# Nanobody recognition of a helix and strand on an anti-sigma factor antagonist

An aspartate projects from a helix of the target, an anti-sigma factor antagonist from Acidobacteriota, placing a negative charge among hydrophobic and small polar side chains. Beside the helix, a strand offers its backbone for hydrogen bonding.

Target sequence: MLNIQTRQEGNASVVTIQGKVNFEVTAQLRDVIRDTVTSLQPKLLVINLESVSFIDSSGLGLLVAARNSVDKNNGKLHLCALPPQVKKTFDQTNLTNYFSIFATEQDALRGA

Starting nanobody: QVQLQESGGGLVQPGGSLRLSCAASGFTSSNSVDSWVRQAPGEGREWVSSIRYDTGQKYYADSVKGRFTIARDNVKNTLYLLMDSLKSDDTAVYYCARRELGLLYRRSWGQGTQVTVSS

Computed backbone of the complex, before any changes:
């Protein structure tokens, strides 16, 4: 089970994930993201991956779906604080350019 | 744990109006999002509207914009949905939900109230 925290920074929503992002937890994470996008309609959704220990193909697919959901709601998805192993997975799957990735949550919130 | 109870549903003719209420009991956070979600027979749940506690910002699904109004009475700890110009497509069980914003994701659901729009 993932530990998922959420908070608001103005019109931005921040989702912080702790643990392994794999097939077993995909439904849980999808529900949190869908609820956030629909009920808060954020112009910016930040997903903080600092405490993610592992991500597999199902987790990556969920992040792709999350971007699509936010885009459809006229917002932007920013990812931040990718741990080295997670960053390596993004590089090896050629997803680095597909997402807006920031070193820190502060940078992701500013959009810089 | 917050407990949520909906009321105000019923049978109404097309074009009619209803007001749904959702009474909350238990501890109330000053950092929440309250929502109405509906489920028509044989379908999945559809988000309808939400309101942020801290800013009062309101959001509506395209299918209900201009016809439905969400409101919250913080003194009575009660969420409302004012439904005007009702259509047969609005027939559903309406649930209220409260999402606590904070360290952990938490969402509470009511038991639902039936709205039937029929001529």
């Amino acid at each position: 089970m993932l530990n998922i925290q959420t908070r608001q920074e103005g019109n931005a929503s921040v989702v912080t994930i702790q643990g392994k992002v794999n097939f077993e937890v995909t439904a849980q994470l999808r529900d949190v993201i869908r609820d956030t996008v629909t009920s808060l309609q954020p112009k910016l959704l930040v997903i903080n991956l600092e405490s993610v220990s592992f991500i597999d193909s199902s987790g990556l697919g969920l992040l792709v779906a999350a971007r699509n959901s936010v885009d459809k709601n006229n917002g932007k998805l920013h990812l931040c604080a990718l741990p080295p192993q997670v960053k390596k997975t993004f590089d090896q799957t050629n997803l680095t350019n597909y997402f807006s990735i920031f070193a820190t949550e502060q940078d992701a919130l500013r959009g810089a | 744990q917050v407990q949520l109870q909906e009321s105000g549903g019923g049978l109404v003719q097309p074009g009619g109006s209803l007001r749904l209420s959702c009474a909350a009991s238990g501890f109330t956070s000053s950092n929440s999002v309250d929502s109405w979600v509906r489920q028509a027979p044989g379908e999945g749940r559809e988000w309808v509207s939400s309101i942020r506690y801290d800013t009062g910002q309101k959001y509506y699904a395209d299918s209900v914009k201009g016809r439905f109004t969400i409101a919250r009475d913080n003194v009575k700890n009660t969420l409302y949905l004012l439904m005007d110009s009702l259509k047969s497509d609005d027939t559903a069980v309406y649930y209220c939900a409260r999402r606590e914003l904070g360290l952990l994701y938490r969402r509470s659901w009511g038991q639902g109230t039936q709205v039937t729009v029929s001529s």

Numbering is sequential along each chain and follows no antibody scheme. The aspartate is the target's Asp35, and the nanobody's CDR3 loop meets it while running alongside the strand. CDR2 covers the end of the helix, around target Ser39 and Leu40. All structures and outcomes here are computed predictions, and no binding has been measured. Each design is made from and compared with the best so far, called the working design.

## 1. S50R, Y59I and L103F

In CDR2, Ser50 and Tyr59 hydrogen-bond to the backbone of target Ser39 and Leu40, respectively. In CDR3, Leu103 rests against target Gln5. With all three mutated, computed binding drops sharply, and the starting nanobody remains the working design. The variant has no reliable pose. Arginine may crowd the helix, and isoleucine lacks tyrosine's hydroxyl.

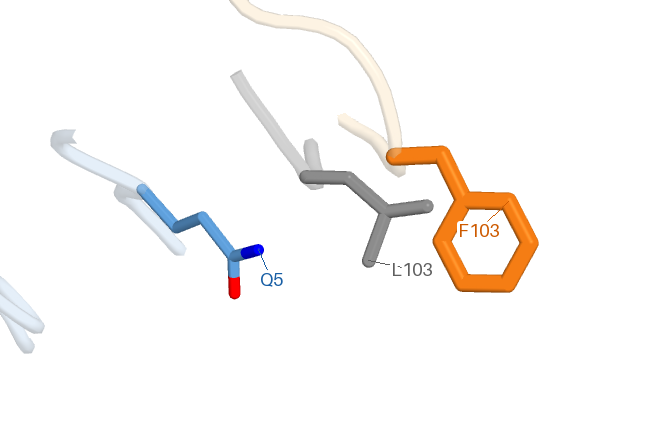
L103F beside target Gln5, overlaid on the earlier pose, with the old side chain gray, the new one orange and the target residue blue. Each close-up shows one of several predicted models, with close polar atoms joined by dashes; the text goes by what most predictions agree on, which may be fewer bonds.

## 2. L101T and L104R

Both CDR3 leucines are peripheral: Leu101 grazes target Thr6, Gln8 and Leu40, and Leu104 brushes target Asn3, Ile4 and Gln5. The modelled interaction gets stronger, and this becomes the working design. Thr101 settles against target Thr6, Arg104 stays marginal, and the binder's Arg99 loses its hydrogen bond to Thr6. Polar side chains may suit these fringe positions, but neither mutation can be credited alone.

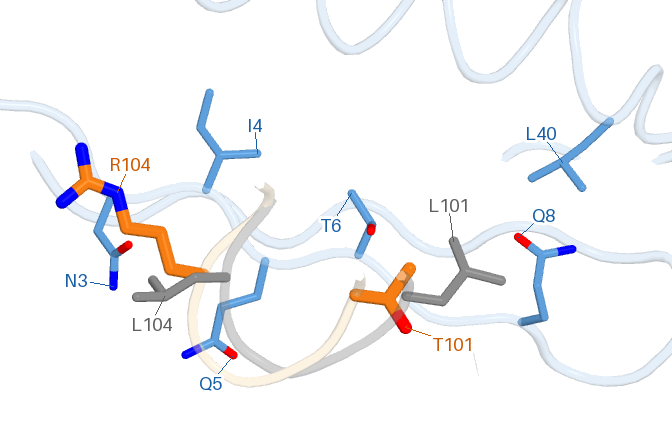
L101T and L104R with target Asn3 to Thr6, Gln8 and Leu40.

## 3. R99I, T101L and R104K

Arg99 in CDR3 forms a salt bridge with target Asp35 and a hydrogen bond with Thr36. The binder's Thr101 touches target Thr6, while its Arg104 skims the strand. Computed binding falls steeply, and the mutations are dropped. No dependable contacts emerge. The likeliest cause is isoleucine, which can replace neither arginine's charge nor its hydrogen bonding.

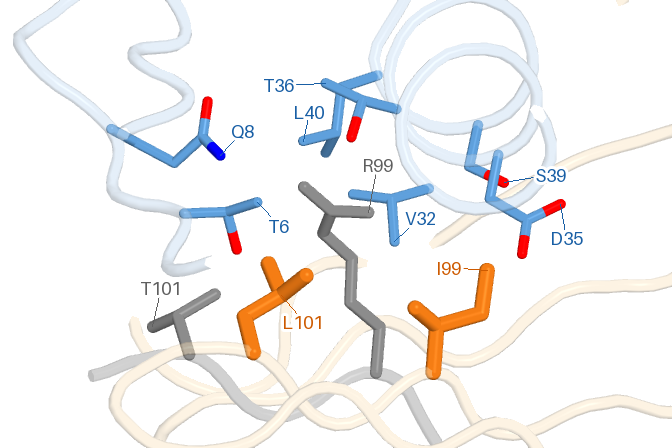
R99I and T101L near target Thr6, Asp35, Thr36 and Leu40.

## 4. Y59F and Y105L

The binder's Tyr59 lies against target Leu40 and Gln41. Tyr105 in CDR3 pairs its backbone with target Ile4, covers Thr6 and Val32, and hydrogen-bonds to Asp35. The result is a much weaker modelled interaction, with an uncertain pose. Both replacements remain hydrophobic, suggesting that a hydroxyl, or the ring at position 105, matters.

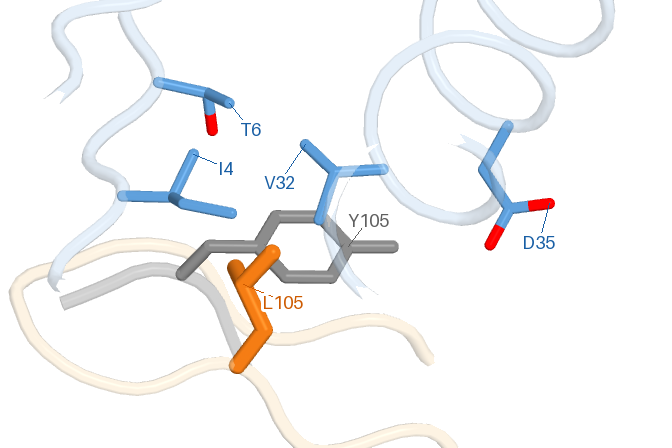
Y105L among target Ile4, Thr6, Val32 and Asp35.

## 5. S50V and R99Y

The binder's Ser50 bonds to the backbone of target Ser39, and its Arg99 engages target Asp35 and Thr36. Mutating both sends computed binding far down. The new side chains cannot be placed with confidence, but valine has no hydroxyl and tyrosine no positive charge, so the polar hold on the helix probably suffers.

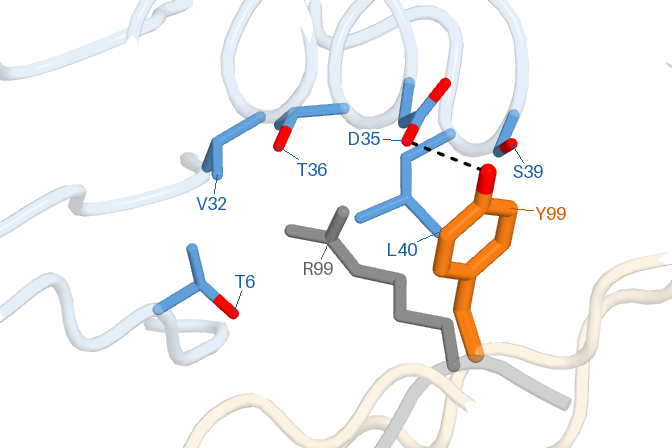
R99Y facing target Thr6, Asp35, Thr36 and Ser39.

## 6. R52S, T101S and L103T

Arg52 in CDR2 lies along target Gln8 and Leu40 and hydrogen-bonds to the backbone of Gly10. In CDR3, Thr101 touches target Thr6, and the Leu103 backbone bonds to target Gln5. The modelled interaction weakens greatly, leaving no clear pose. All three side chains shrink, and serine at position 52 is probably too short to reach the target loop.

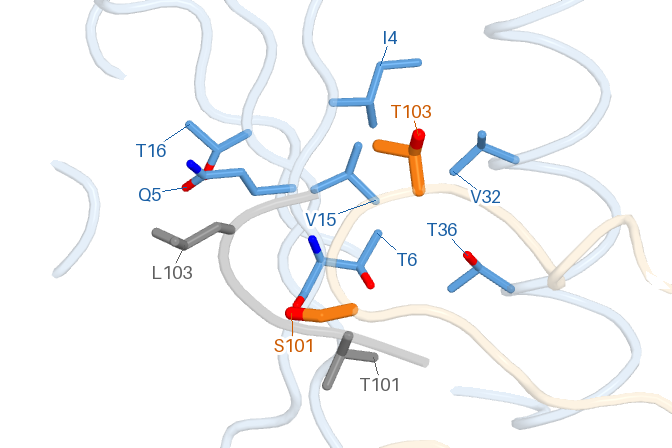
L103T and T101S on the earlier pose, near target Ile4, Gln5 and Thr6.

## 7. Y59M and Y105L

The binder's Tyr59 leans on target Leu40 and Gln41, while its Tyr105 spans target Ile4 to Asp35 across the strand and helix. Computed binding is far lower, and the placement is unresolved. Flexible methionine fares like the phenylalanine of design 4, which casts suspicion on the shared Y105L without isolating it.

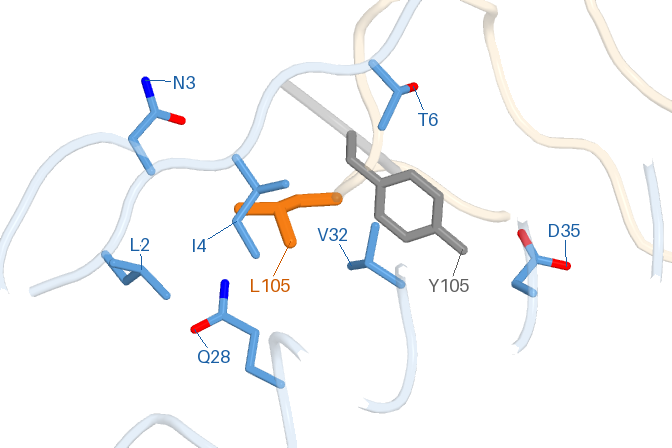
Y105L overlaid on the earlier pose, with target Ile4, Thr6, Val32 and Asp35.

## 8. R99L and T101L

Both original CDR3 residues touch target Thr6, and Arg99 also pairs with target Asp35. With leucines in their place, the modelled interaction becomes much weaker. No trustworthy pose results. As in design 3, a hydrocarbon side chain is presumably a poor partner for the carboxylate.

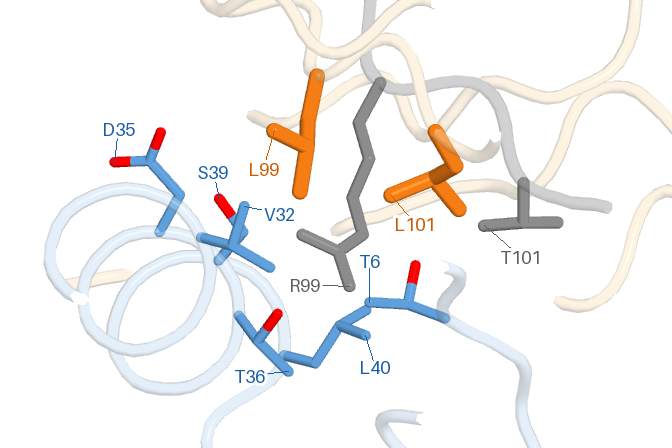
R99L and T101L beside target Thr6, Asp35, Thr36 and Leu40.

## 9. L103Y and Y105H

The binder's Leu103 meets target Gln5 through its backbone, and its Tyr105 contacts target Val32 and Asp35. A large fall in computed binding follows, with no reliable contacts to inspect. Histidine is aromatic and can donate a hydrogen bond, but may lack tyrosine's reach. Added bulk at position 103 could also interfere.

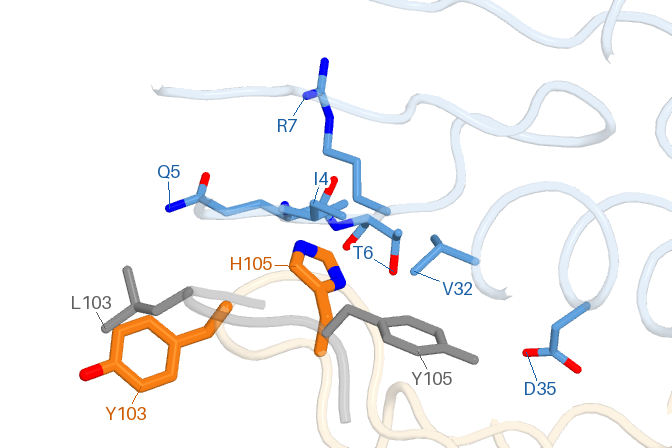
Y105H and L103Y on the earlier pose, with target Ile4 to Arg7, Val32 and Asp35.

## 10. Y59T and Y105D

The binder's Tyr59 and Tyr105 cover target Leu40 and Val32, respectively. Replacing them greatly weakens the modelled interaction and leaves the pose in doubt. The smaller side chains would cover less hydrophobic surface, and the new aspartate may repel target Asp35.

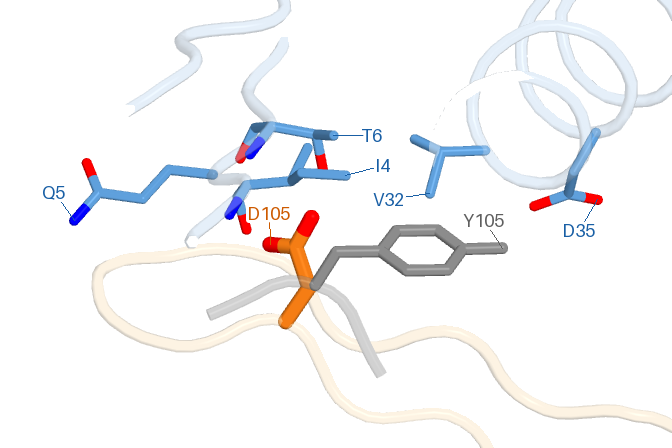
Y105D superimposed on the earlier pose, near target Ile4, Val32 and Asp35.

## 11. R52T and T101N

The binder's Arg52 extends past target Gln8 to Gly10, and its Thr101 sits against target Thr6. Computed binding goes down substantially, and no convincing arrangement emerges. As in design 6, a short hydroxyl side chain may be unable to span the distance that arginine does, although position 101 changes in both.

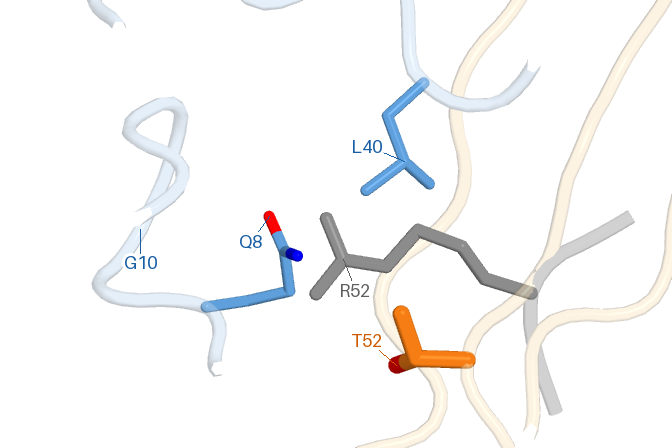
R52T with target Gln8, Gly10 and Leu40.

## 12. D34S, T101L and R104K

Asp34 in CDR1 has no persistent target contact. In CDR3, Thr101 touches target Thr6, and Arg104 skims target Asn3 to Gln5. Computed binding goes up, and all three mutations enter the working design.

Ser34 still lacks a steady contact, and Leu101 and Lys104 only graze the target. Elsewhere, the binder's Arg99 regains its hydrogen bond to target Thr6. Both Arg99 and Tyr105 now press against target Asp35, while giving up packing against target Thr36 and Thr6, respectively. Removing the binder's aspartate might free Arg99 to engage the target's, but the contacts do not establish a cause. Design 3 also carries T101L and R104K, so its loss now points more firmly to R99I.

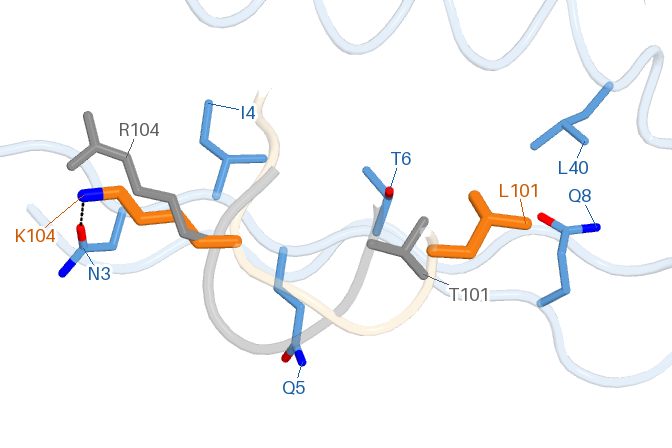
R104K and T101L with target Asn3 to Thr6, Gln8 and Leu40.

## 13. R99I and K104P

The binder's Arg99 now links target Thr6, Asp35 and Thr36, whereas its Lys104 only brushes the strand. The modelled interaction is far weaker, and design 12 remains the working design. Without a firm pose, the reasons are conjectural: isoleucine forfeits the polar links, and proline may distort the backbone beside the binder's Tyr105.

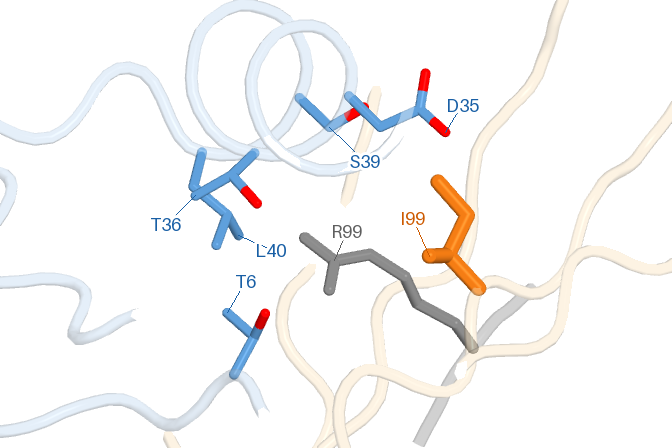
R99I near target Thr6, Asp35 and Thr36.

## 14. G102Q and Y105M

Gly102 and Tyr105 in CDR3 pair backbone to backbone with target Thr6 and Ile4, respectively, and the tyrosine also bonds to target Asp35. Computed binding declines steeply, with no settled pose. Glutamine may disfavor a conformation open to glycine, and methionine cannot stand in for the tyrosine hydroxyl.

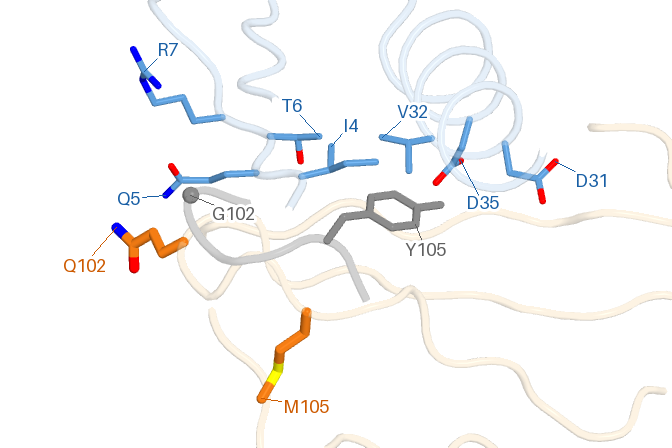
Y105M and G102Q on the earlier pose, beside target Ile4, Thr6, Val32 and Asp35.

## 15. Y59I, L101T and L103S

The binder's Tyr59 rests on target Leu40 and Gln41 and bonds to the Leu40 backbone. The two CDR3 leucines make only glancing contact. Here the modelled interaction weakens markedly, and the new contacts are uncertain. Since design 2 tolerates Thr101, losing the tyrosine is a likelier cause, though L103S may contribute.

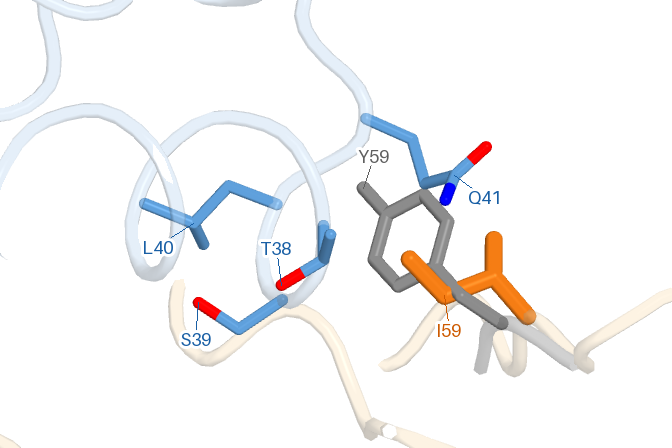
Y59I overlaid on the earlier pose, with target Thr38 to Gln41.

## 16. R52Q, R99L and K104P

The binder's Arg52 reaches target Gly10, its Arg99 pairs with target Asp35, and its Lys104 lies loosely by the strand. Computed binding ends far below that of the working design, without a credible pose. Lost arginine contacts and a proline-constrained loop are both plausible explanations.

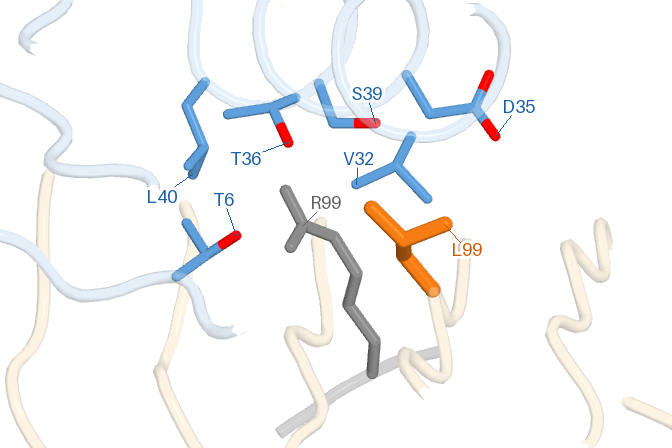
R99L among target Thr6, Val32, Asp35 and Thr36.

## 17. S50D, R99Q and Y105F

The binder's Ser50 bonds to target Ser39, while its Arg99 and Tyr105 converge on target Asp35. The modelled interaction gets much weaker, and the pose is undetermined. Glutamine keeps polarity without charge, and phenylalanine keeps the ring without its hydroxyl, so Asp35 is probably poorly satisfied. Aspartate at position 50 may also sit badly against the target backbone.

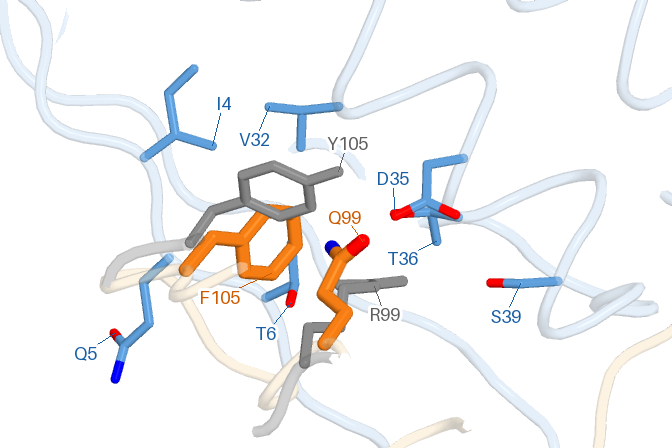
Y105F and R99Q on the earlier pose, with target Thr6, Val32, Asp35 and Thr36.

## What the predictions favor

Design 12 is the best overall. It differs from the start only by D34S and L104K, yet its computed binding is far higher. Its interface is predicted with moderate confidence.

Final sequence: QVQLQESGGGLVQPGGSLRLSCAASGFTSSNSVSSWVRQAPGEGREWVSSIRYDTGQKYYADSVKGRFTIARDNVKNTLYLLMDSLKSDDTAVYYCARRELGLKYRRSWGQGTQVTVSS

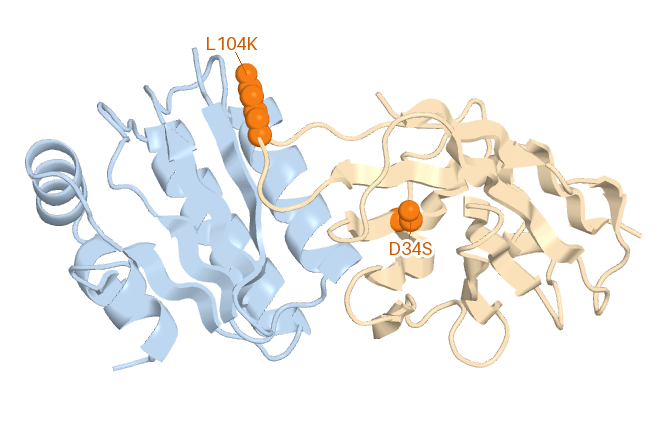
The final complex, with the target pale blue, the binder pale orange and side chains that differ from the start as orange spheres.

The predictions favor a binder that surrounds target Asp35 while pairing with the neighboring strand. In CDR3, this means a long, positive arginine at position 99 and a tyrosine at 105, whose ring covers target Val32 and whose hydroxyl can reach Asp35. Gly102 extends the backbone pairing. In CDR2, the preferred residues are a small serine at 50 against target Ser39, a far-reaching arginine at 52 for target Gly10, and a tyrosine at 59 over target Leu40. The binder's Val33, Trp47 and Arg107 also contact the helix, the last through a salt bridge to Asp35, but no alternatives are tested there.

The binder's margins allow more freedom: the improved designs carry threonine or leucine at 101 and a positive side chain at 104, and the best has neutral serine at 34. The changes to avoid are neutralizing Arg99, replacing either interface tyrosine, shortening Arg52, enlarging Ser50 or Gly102, and putting proline at 104. Every design that alters Leu103 also fares poorly. Because the mutations always come in groups, these preferences are inferences, best supported at positions 99 and 105.